Scientist: Which surface of the target does the binder cover?

Colleague: The target is the protease region of calpain-13 (UniProt Q6MZZ7), and the surface in question is a patch of loops bordered by helices and strands. Every structure and binding effect we discuss is computed by a prediction model, with no laboratory measurement behind it.

Scientist: Here is the target sequence: TFKDETFPAADSSIGQKLLQEKRLSNVIWKRPQDLPGGPPHFILDDISRFDIQQGGAADCWFLAALGSLTQNPQYRQKILMVQSFSHQYAGIFRFRFWQCGQWVEVVIDDRLPVQGDKCLFVRPRHQNQEFWPCLLEKAYAKLLGSYSDLHYGFLEDALVDLTGGVITNIHLHSSPVDLVKAVKTATKAGSLITCATPSGPTDTAQAMENGLVSLHAYTVTGAEQIQYRRGWEEIISLWNPWGWGEAEWRGRWSDGSQEWEETCDPRKSQLHKKREDGEFWMSCQDFQQKFIAMFICSEI

The binder is a nanobody, numbered sequentially along its chain, and it starts as: QVQLVESGGGLVQPGGSLRLSCAASGFTFSDYRSYALGWFRQAPGQGLEAVAAISTSSGRTYYADSVKGRFTISRDNSKNTLYLQMNSLRAEDTAVYYCAAHLGYGSYYTSAYDYWGQGTLVTVSS

The two are predicted to dock like this:
Amino acid sequence: TFKDETFPAADSSIGQKLLQEKRLSNVIWKRPQDLPGGPPHFILDDISRFDIQQGGAADCWFLAALGSLTQNPQYRQKILMVQSFSHQYAGIFRFRFWQCGQWVEVVIDDRLPVQGDKCLFVRPRHQNQEFWPCLLEKAYAKLLGSYSDLHYGFLEDALVDLTGGVITNIHLHSSPVDLVKAVKTATKAGSLITCATPSGPTDTAQAMENGLVSLHAYTVTGAEQIQYRRGWEEIISLWNPWGWGEAEWRGRWSDGSQEWEETCDPRKSQLHKKREDGEFWMSCQDFQQKFIAMFICSEI
Amino acid sequence: QVQLVESGGGLVQPGGSLRLSCAASGFTFSDYRSYALGWFRQAPGQGLEAVAAISTSSGRTYYADSVKGRFTISRDNSKNTLYLQMNSLRAEDTAVYYCAAHLGYGSYYTSAYDYWGQGTLVTVSS
């Protein structure tokens, strides 16, 4: 099986910043076949943002962009290509990123850094069965230099590196924005949509009492006007690349809130899926108060 | 407590050069976390304009179309100082220039930066 000499299964590929911060030593690298959980798959079912679960690097800026990318078949095909752990498998995987005006292929071996039986970084879903997100994260780490170079970054970089597209920045505190129109228009165009929270009380990403994570990036997954009482409210849906519900919004229109019980909108069951998967709704008013920016990445 | 202090502004003739500095304290550019560091300017009677920005993690730079090829943003991590080298100066470059910093996720050229300096005046006239 292939062994990548340029991004080896060694501490140099993790980088000193993360080794020091996480106090890691003697990190073990394993191929997916050597992890518990049964036969590995590159893609188990269809590609979904819910296949992604952020791990030990603060790379939500990349994973939020990736979450949005999963909704665009053209970019998915370009980035992921057709690969498997069975057909012509040799422990080698390849991905494409946009760099300096052109698509660049990045080749990796499939040795992933682990501690115990768990991946240190992006984690495979369904108990070590689906690996495309883990391998794509490794490829992006190789492109940037190490896993440490993924630790905090900018959404614009990730959006461009995944698409080659043009970024529209919407500053949520500085001017009025018809968010529902903006999100619906961008979604119809196949654009990637992400957003970010400001710094919190510390200089690290932390879950806050309201359920949002400070210093964190989210995928924007939809927006709607919804019937509520004697009028209409505007709501927006977001996805947290942490991938679990423990850090989901707890305010108005959140899962389990009274707003969902009280709405008479006929689309209620389509819009409100009460799952602990990192996806949630909030009012557009709260969104504009709690987030600093929304980014729309469009095809040239 | 984060502070940004600009210096290096002044009067210069068209075609001349000037280098602005921004000394930062309360955080370090060599931190493992990513910062957006930027220069913004405001001419009399005009709104705030993003001039140039740099990411501490990726090293990527942004330049406004009006300054591309003439201005260079750079930093010295050992001195915790951001620079703007301004060459081939024009009258329309006259403005108060502001240094700004933002921890984490944002835009290279957005006015939504968390920390701002007090500004330094650059006047380009013959």

What does T56W+S58G, in its CDR2 loop, do to affinity?

Colleague: It leaves predicted affinity just as poor. Neither the start nor this mutant, with its added bulky ring and flexible glycine, can be placed reliably on the target. The start remains the incumbent, the design we build on.

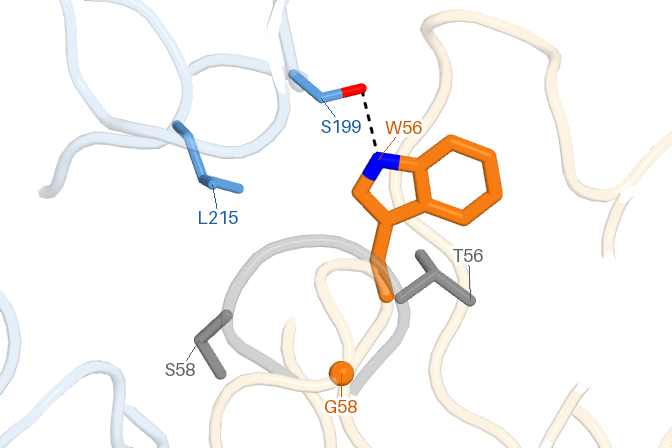
T56W+S58G is shown near target S199 and L215, with old side chains in gray, new ones in orange and target residues in blue. The close-ups each come from a single predicted structure, whose polar contacts are dashed; the text goes by what most predictions agree on, which may be fewer bonds.

Scientist: True or false: D31T+S111E+A112L would boost affinity.

Colleague: False; predicted affinity stays level. CDR1 loses an acid while CDR3 gains an acid and a larger hydrophobic side chain, but there is still no dependable binding mode. We keep the start.

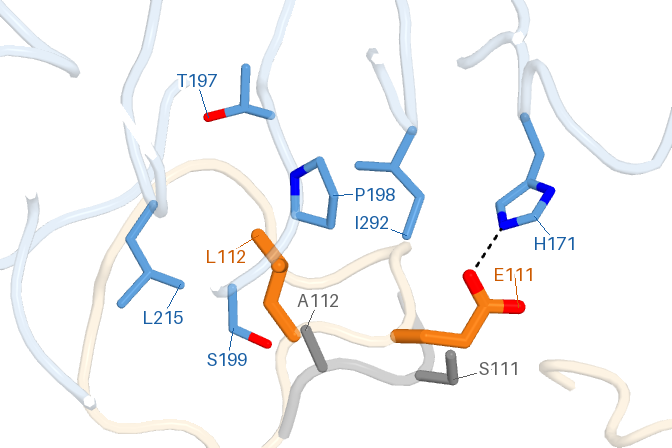
A112L+S111E is shown with target H171, S199, L215 and I292.

Scientist: What's the likely effect of T56G+S58G+Y109F?

Colleague: Likely no real change in predicted binding. Trimming two CDR2 side chains and removing a CDR3 hydroxyl leaves the placement unresolved, so the incumbent stands.

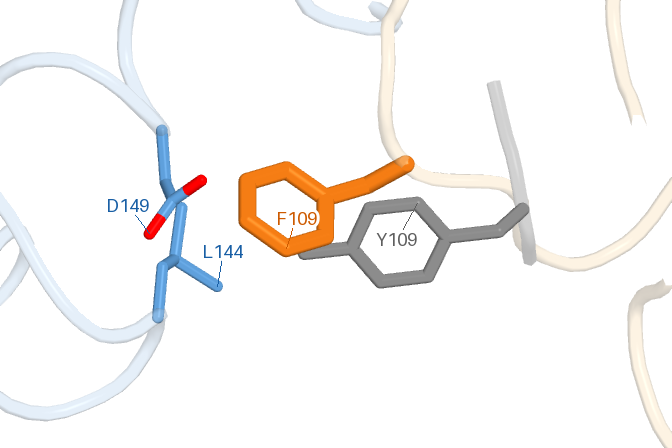
Y109F is shown with target L144 and D149.

Scientist: Does T56G+S58G+S111E+A112F cost us anything?

Colleague: No, it gains predicted binding, and a definite pose appears. In CDR3, F112 rests against target L155, A196, I292, A293 and F295, a hydrophobic patch, while E111 hydrogen-bonds to target N169 and H171. In CDR2, the G56 backbone bonds to target K17, and G58 makes no lasting contact. Only A112F is untried in earlier mutants, but it may depend on its companions. All four enter the new incumbent.

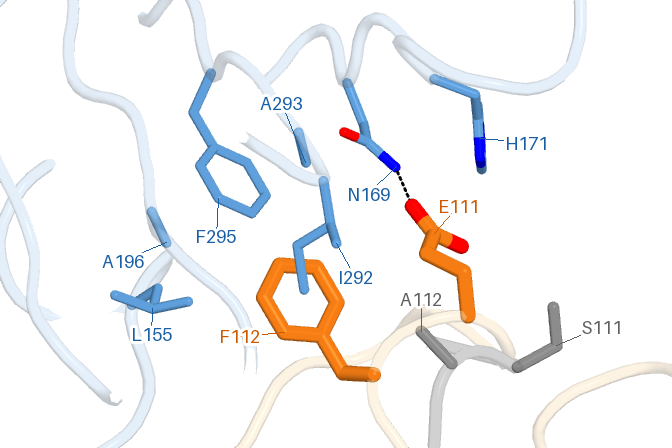
A112F+S111E is shown with target L155, N169, H171, I292 and F295.

Scientist: What does E111S+F112L do to affinity?

Colleague: It sharply reduces predicted affinity, and the pose becomes uncertain. Serine may be too short to reach target N169 and H171 as glutamate does, and leucine may fit the hydrophobic patch differently. The two effects can't be separated.

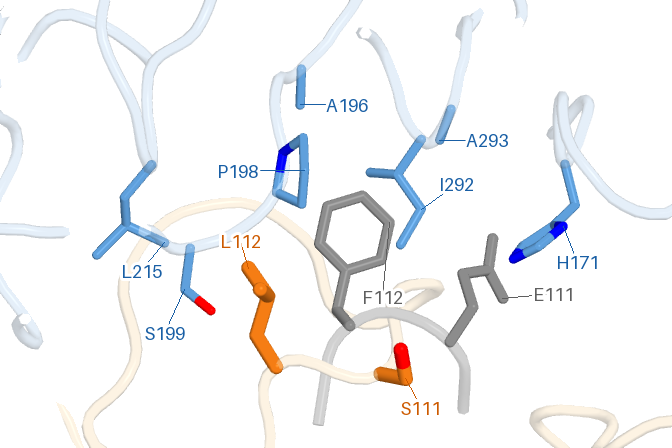
F112L+E111S is shown with target H171, A196, I292 and A293.

Scientist: True or false: E111S+F112R would boost affinity.

Colleague: False; predicted affinity falls a long way, with no trustworthy placement. A charged arginine would plausibly be costly to bury where the binder's F112 sits, but losing its E111 hydrogen bonds could also be responsible.

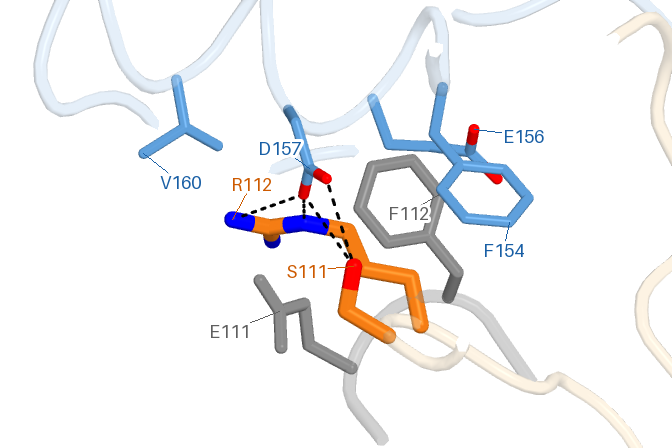
F112R+E111S is shown with target F154, E156, D157 and V160.

Scientist: What's the likely effect of Y105W+E111S+F112A?

Colleague: Likely a large loss in modelled binding, and the pose is no longer clear. The incumbent's Y105, in CDR3, nestles among target Y152, L155, A196, L215 and H216 and hydrogen-bonds to the T197 backbone. Tryptophan is larger and lacks the hydroxyl, but binder positions 111 and 112 also revert to their starting residues, which might suffice for the loss.

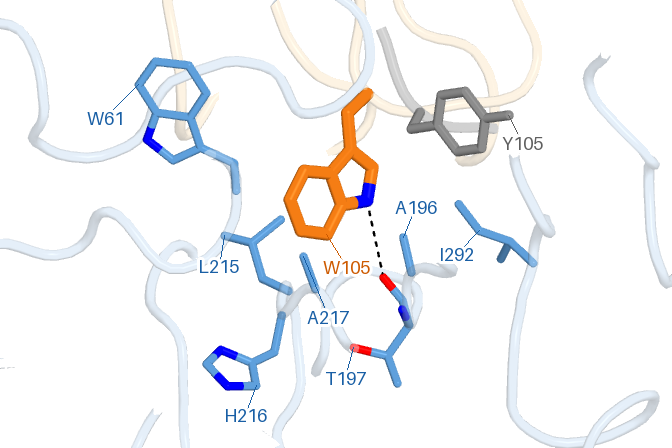
Y105W is shown with target W61, A196, T197, L215 and H216.

Scientist: Does E111S+F112W cost us anything?

Colleague: Probably yes, though the predicted loss is less certain. Binder position 112 stays aromatic, yet no reliable pose emerges. These last four mutants share E111S, suggesting that the glutamate matters, although none isolates it. The incumbent keeps Y105, E111 and F112.

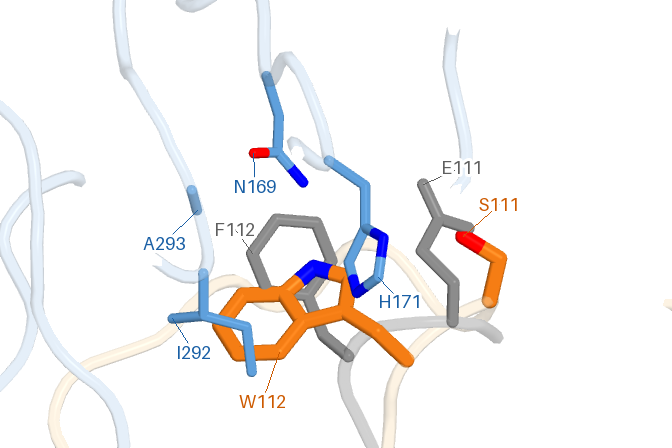
F112W+E111S is shown with target N169, H171, I292 and A293.

Scientist: What does A36T+L103P do to affinity?

Colleague: It greatly raises predicted affinity, and the pose shifts. In CDR3, L103 lies against target D203, whereas P103 meets target I292 and forms a backbone-to-backbone hydrogen bond with S199. In CDR1, A36 has no steady partner and T36 only grazes target F154.

Binder S30 and D31 now engage the target loop at S199, G200 and T202, while binder Y32 and S34 give up contacts with target E21, K17 and Y152. Proline may stiffen CDR3 in a useful shape, though the gain belongs to the pair. Both are carried forward.

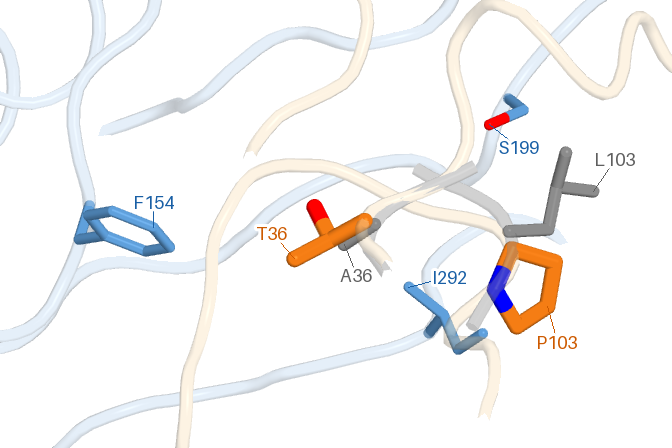
L103P+A36T is shown with target F154, S199 and I292.

Scientist: True or false: S34T+S107T would boost affinity.

Colleague: False; predicted affinity goes down. In CDR1, T34 keeps serine's hydrogen bond to target S199, adds a backbone bond to it, and trades target L215 for T202. In CDR3, either residue at 107 bonds to target E156. Binder D31 loses its hold on target G200 and T202, but binder F29 and S30 pick up G200, so the contacts don't clearly explain the loss. The incumbent stays.

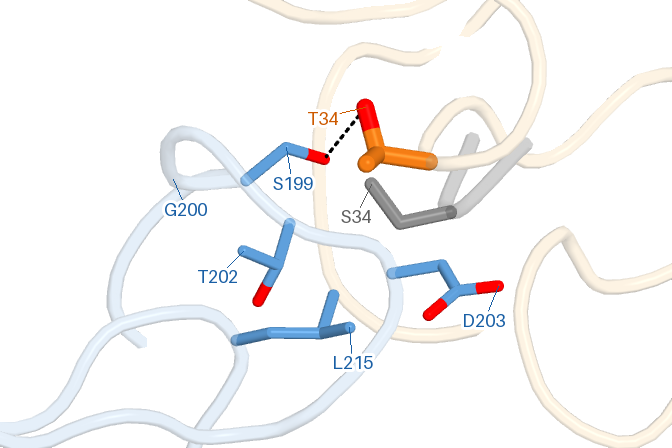
S34T is shown with target S199, T202, D203 and L215.

Scientist: What's the likely effect of F29T+S57H+S107T?

Colleague: Likely a gain in predicted binding. In CDR2, H57 retains serine's contact with target Y152 and also reaches D203, lying against it and hydrogen-bonding to its backbone. In CDR1, T29 skims target G200 and P201, where F29 has no steady contact, and binder T107 keeps the bond to target E156.

Elsewhere, binder R60 gains target W61, while binder S30 and D31 lose some loop contacts. Histidine's longer reach is a plausible contributor, but it isn't tested alone. This mutant becomes the incumbent.

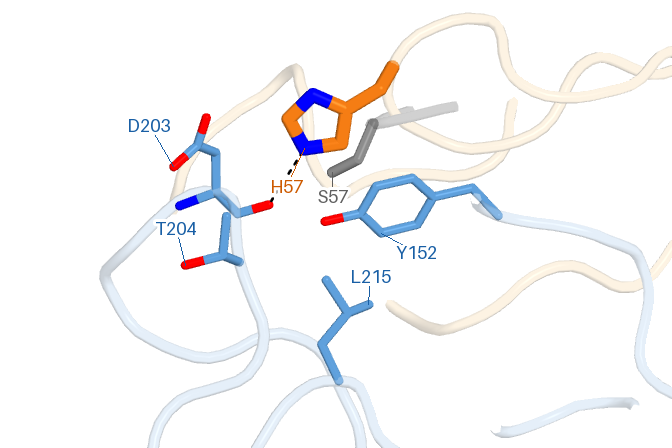
S57H is shown with target Y152, D203, T204 and L215.

Scientist: Does F112M cost us anything?

Colleague: No cost; predicted binding holds. In the current pose, binder F112 lies across target strand residues N169, I170, H171, A293 and F295, and methionine covers the same ones. A flexible hydrophobic chain apparently serves as well as a ring here. A few added contacts elsewhere bring no clear gain, so F112 stays.

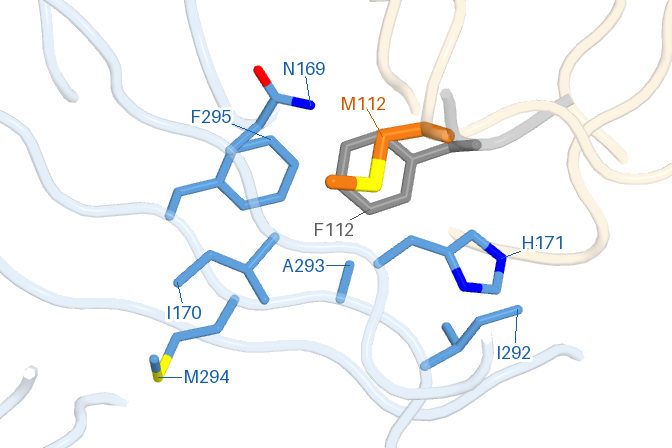
F112M is shown with target N169, I170, H171, A293 and F295.

Scientist: What does S30Y+E111D do to affinity?

Colleague: It reduces predicted affinity. Binder S30 only brushes the target loop, whereas Y30 leans on target S199 and G200. Binder E111 is by now only lightly in touch with target N169 and H171, and the shorter D111 hydrogen-bonds to N169. However, binder S34, Y35 and H57 lose packing against target L215, S199 and D203, respectively. Those losses may outweigh the gains, and neither mutation is kept.

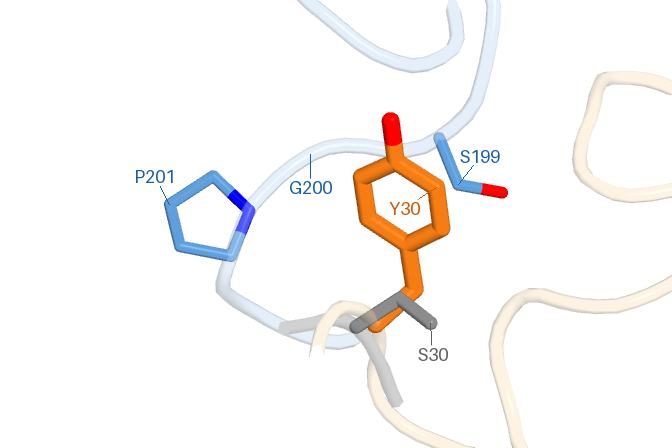
S30Y is shown with target S199, G200 and P201.

Scientist: True or false: S34T+G56H would boost affinity.

Colleague: False; predicted affinity stays about level. Binder H56 settles against target Y152 and L215, where glycine hardly reaches Y152. Binder T34 adds a backbone bond to target S199 and contact with T202. Meanwhile, binder H57 gains hydrogen bonds and binder D31 parts from target T202 and D203. The changes may cancel out, and the incumbent stands.

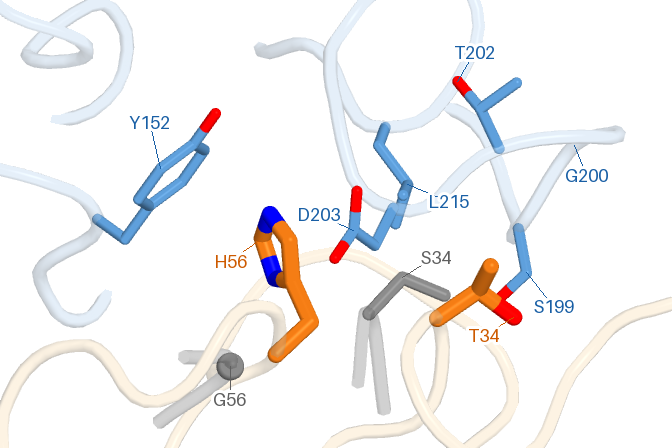
S34T+G56H is shown with target Y152, S199, T202, D203 and L215.

Scientist: What's the likely effect of Y35F+Y109F+F112Q?

Colleague: Likely a gain in modelled binding. Binder F35 still meets target S199, and binder F109 still meets target E156, I167, N169 and F295, so the tyrosine hydroxyls look dispensable.

Binder Q112 gives up the ring's contact with target F295 but stays against H171 and A293, and it hydrogen-bonds to N169 and the I170 backbone. Binder E111 also bonds to target N169. An amide may suit this partly polar strand surface by making bonds that phenylalanine cannot, though its share isn't isolated. All three mutations join the incumbent.

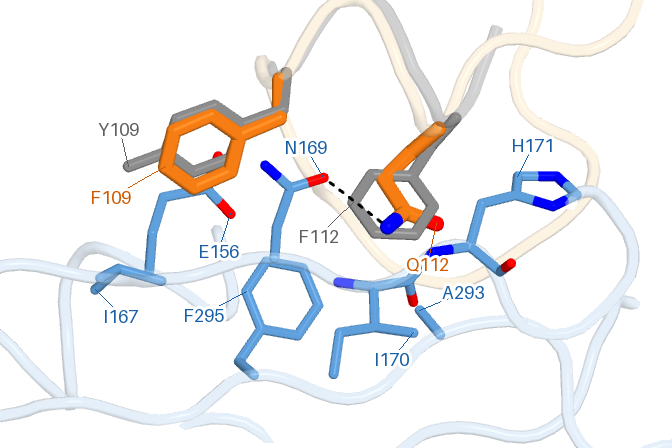
F112Q+Y109F is shown with target E156, I167, N169, I170, H171 and F295.

Scientist: Does D31K+P103N+Y105K cost us anything?

Colleague: Yes, much of the predicted binding is lost, along with any dependable pose. Binder D31 sits near the like-charged target D203, so lysine there looks reasonable. But the mutant also replaces P103, the partner of target S199 and I292, and Y105, now lodged among target C60, W61, Y152, L155 and L215 and bonded to the A58 backbone. A charge in that largely hydrophobic pocket or a looser CDR3 could each do harm. None of these is kept.

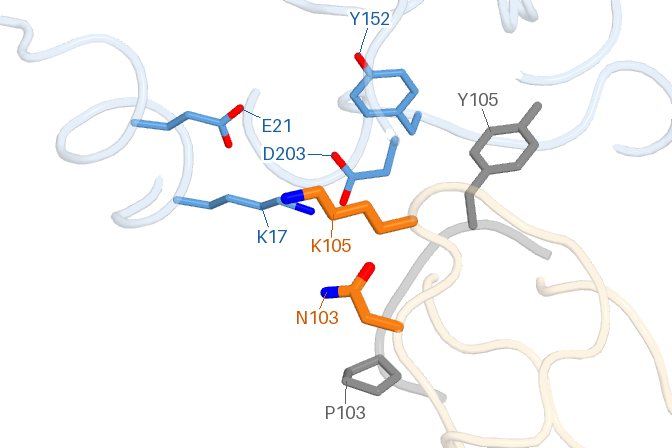
Y105K+P103N is shown with target K17, E21, Y152 and D203.

Scientist: What does H102V do to affinity?

Colleague: It reduces predicted affinity severely, leaving the placement uncertain. Binder H102, in CDR3, rests against target I292, a modest contact that hardly explains so large an effect. Histidine may also support the loop's shape in a way that branched valine cannot. The incumbent keeps H102.

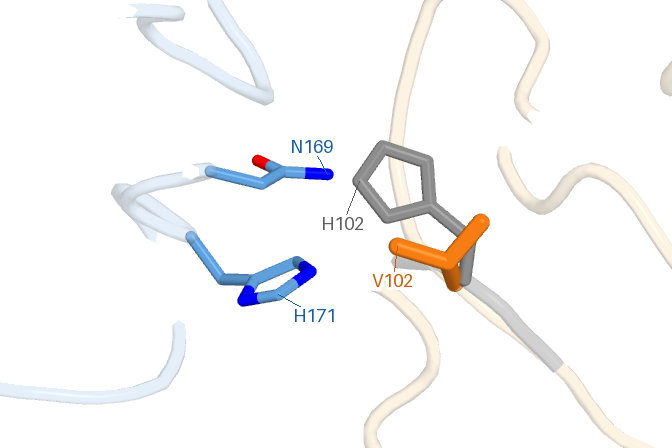
H102V is shown with target N169 and H171.

Scientist: Which design comes out best overall?

Colleague: The incumbent left by Y35F+Y109F+F112Q, which is predicted to bind far better than the start. Its sequence is: QVQLVESGGGLVQPGGSLRLSCAASGFTTSDYRSFTLGWFRQAPGQGLEAVAAISGHGGRTYYADSVKGRFTISRDNSKNTLYLQMNSLRAEDTAVYYCAAHPGYGTYFTEQYDYWGQGTLVTVSS

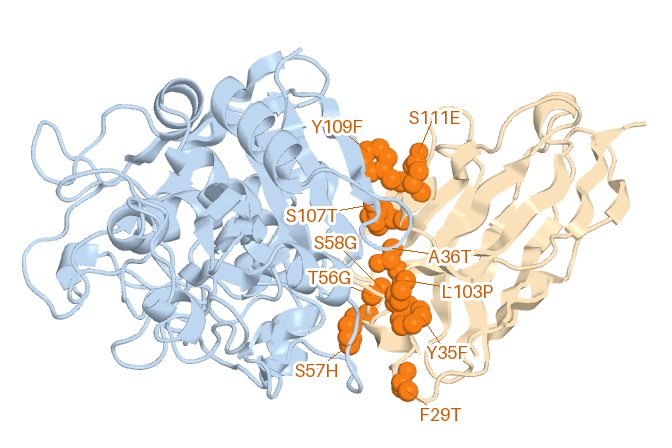
The whole final complex is shown with the target in pale blue, the binder in pale orange and side chains that differ from the start as orange spheres.

Scientist: So what does this target want from a binder?

Colleague: The predictions favor an interface carried mainly by CDR3. That means histidine at 102 and proline at 103 beside target I292, backbone bonds to target S199, and tyrosine at 105 in the pocket around target W61 and Y152. A small hydroxyl side chain at 107 and aromatic rings at 108 and 109 engage target E156. Facing target N169 and H171, they favor glutamate at 111 and glutamine at 112, where phenylalanine and methionine are also workable.

Around that core, the favored binder holds the target's S199 to D203 loop with R33, which forms a salt bridge to D203, a small polar S34 and an aromatic F35. Its H57 spans target Y152 and D203, and its R60 and Y62 cover target F154.

The clearest thing to avoid is H102V, the only predicted loss traced to one mutation. Combinations that shorten binder E111 or replace Y105 also fare badly, though the blame there is unresolved. Extra contacts at binder positions 30, 34 and 56 bring no predicted benefit in the mutants that enlarge those residues on an established pose, so avoid adding bulk at the expense of neighboring contacts.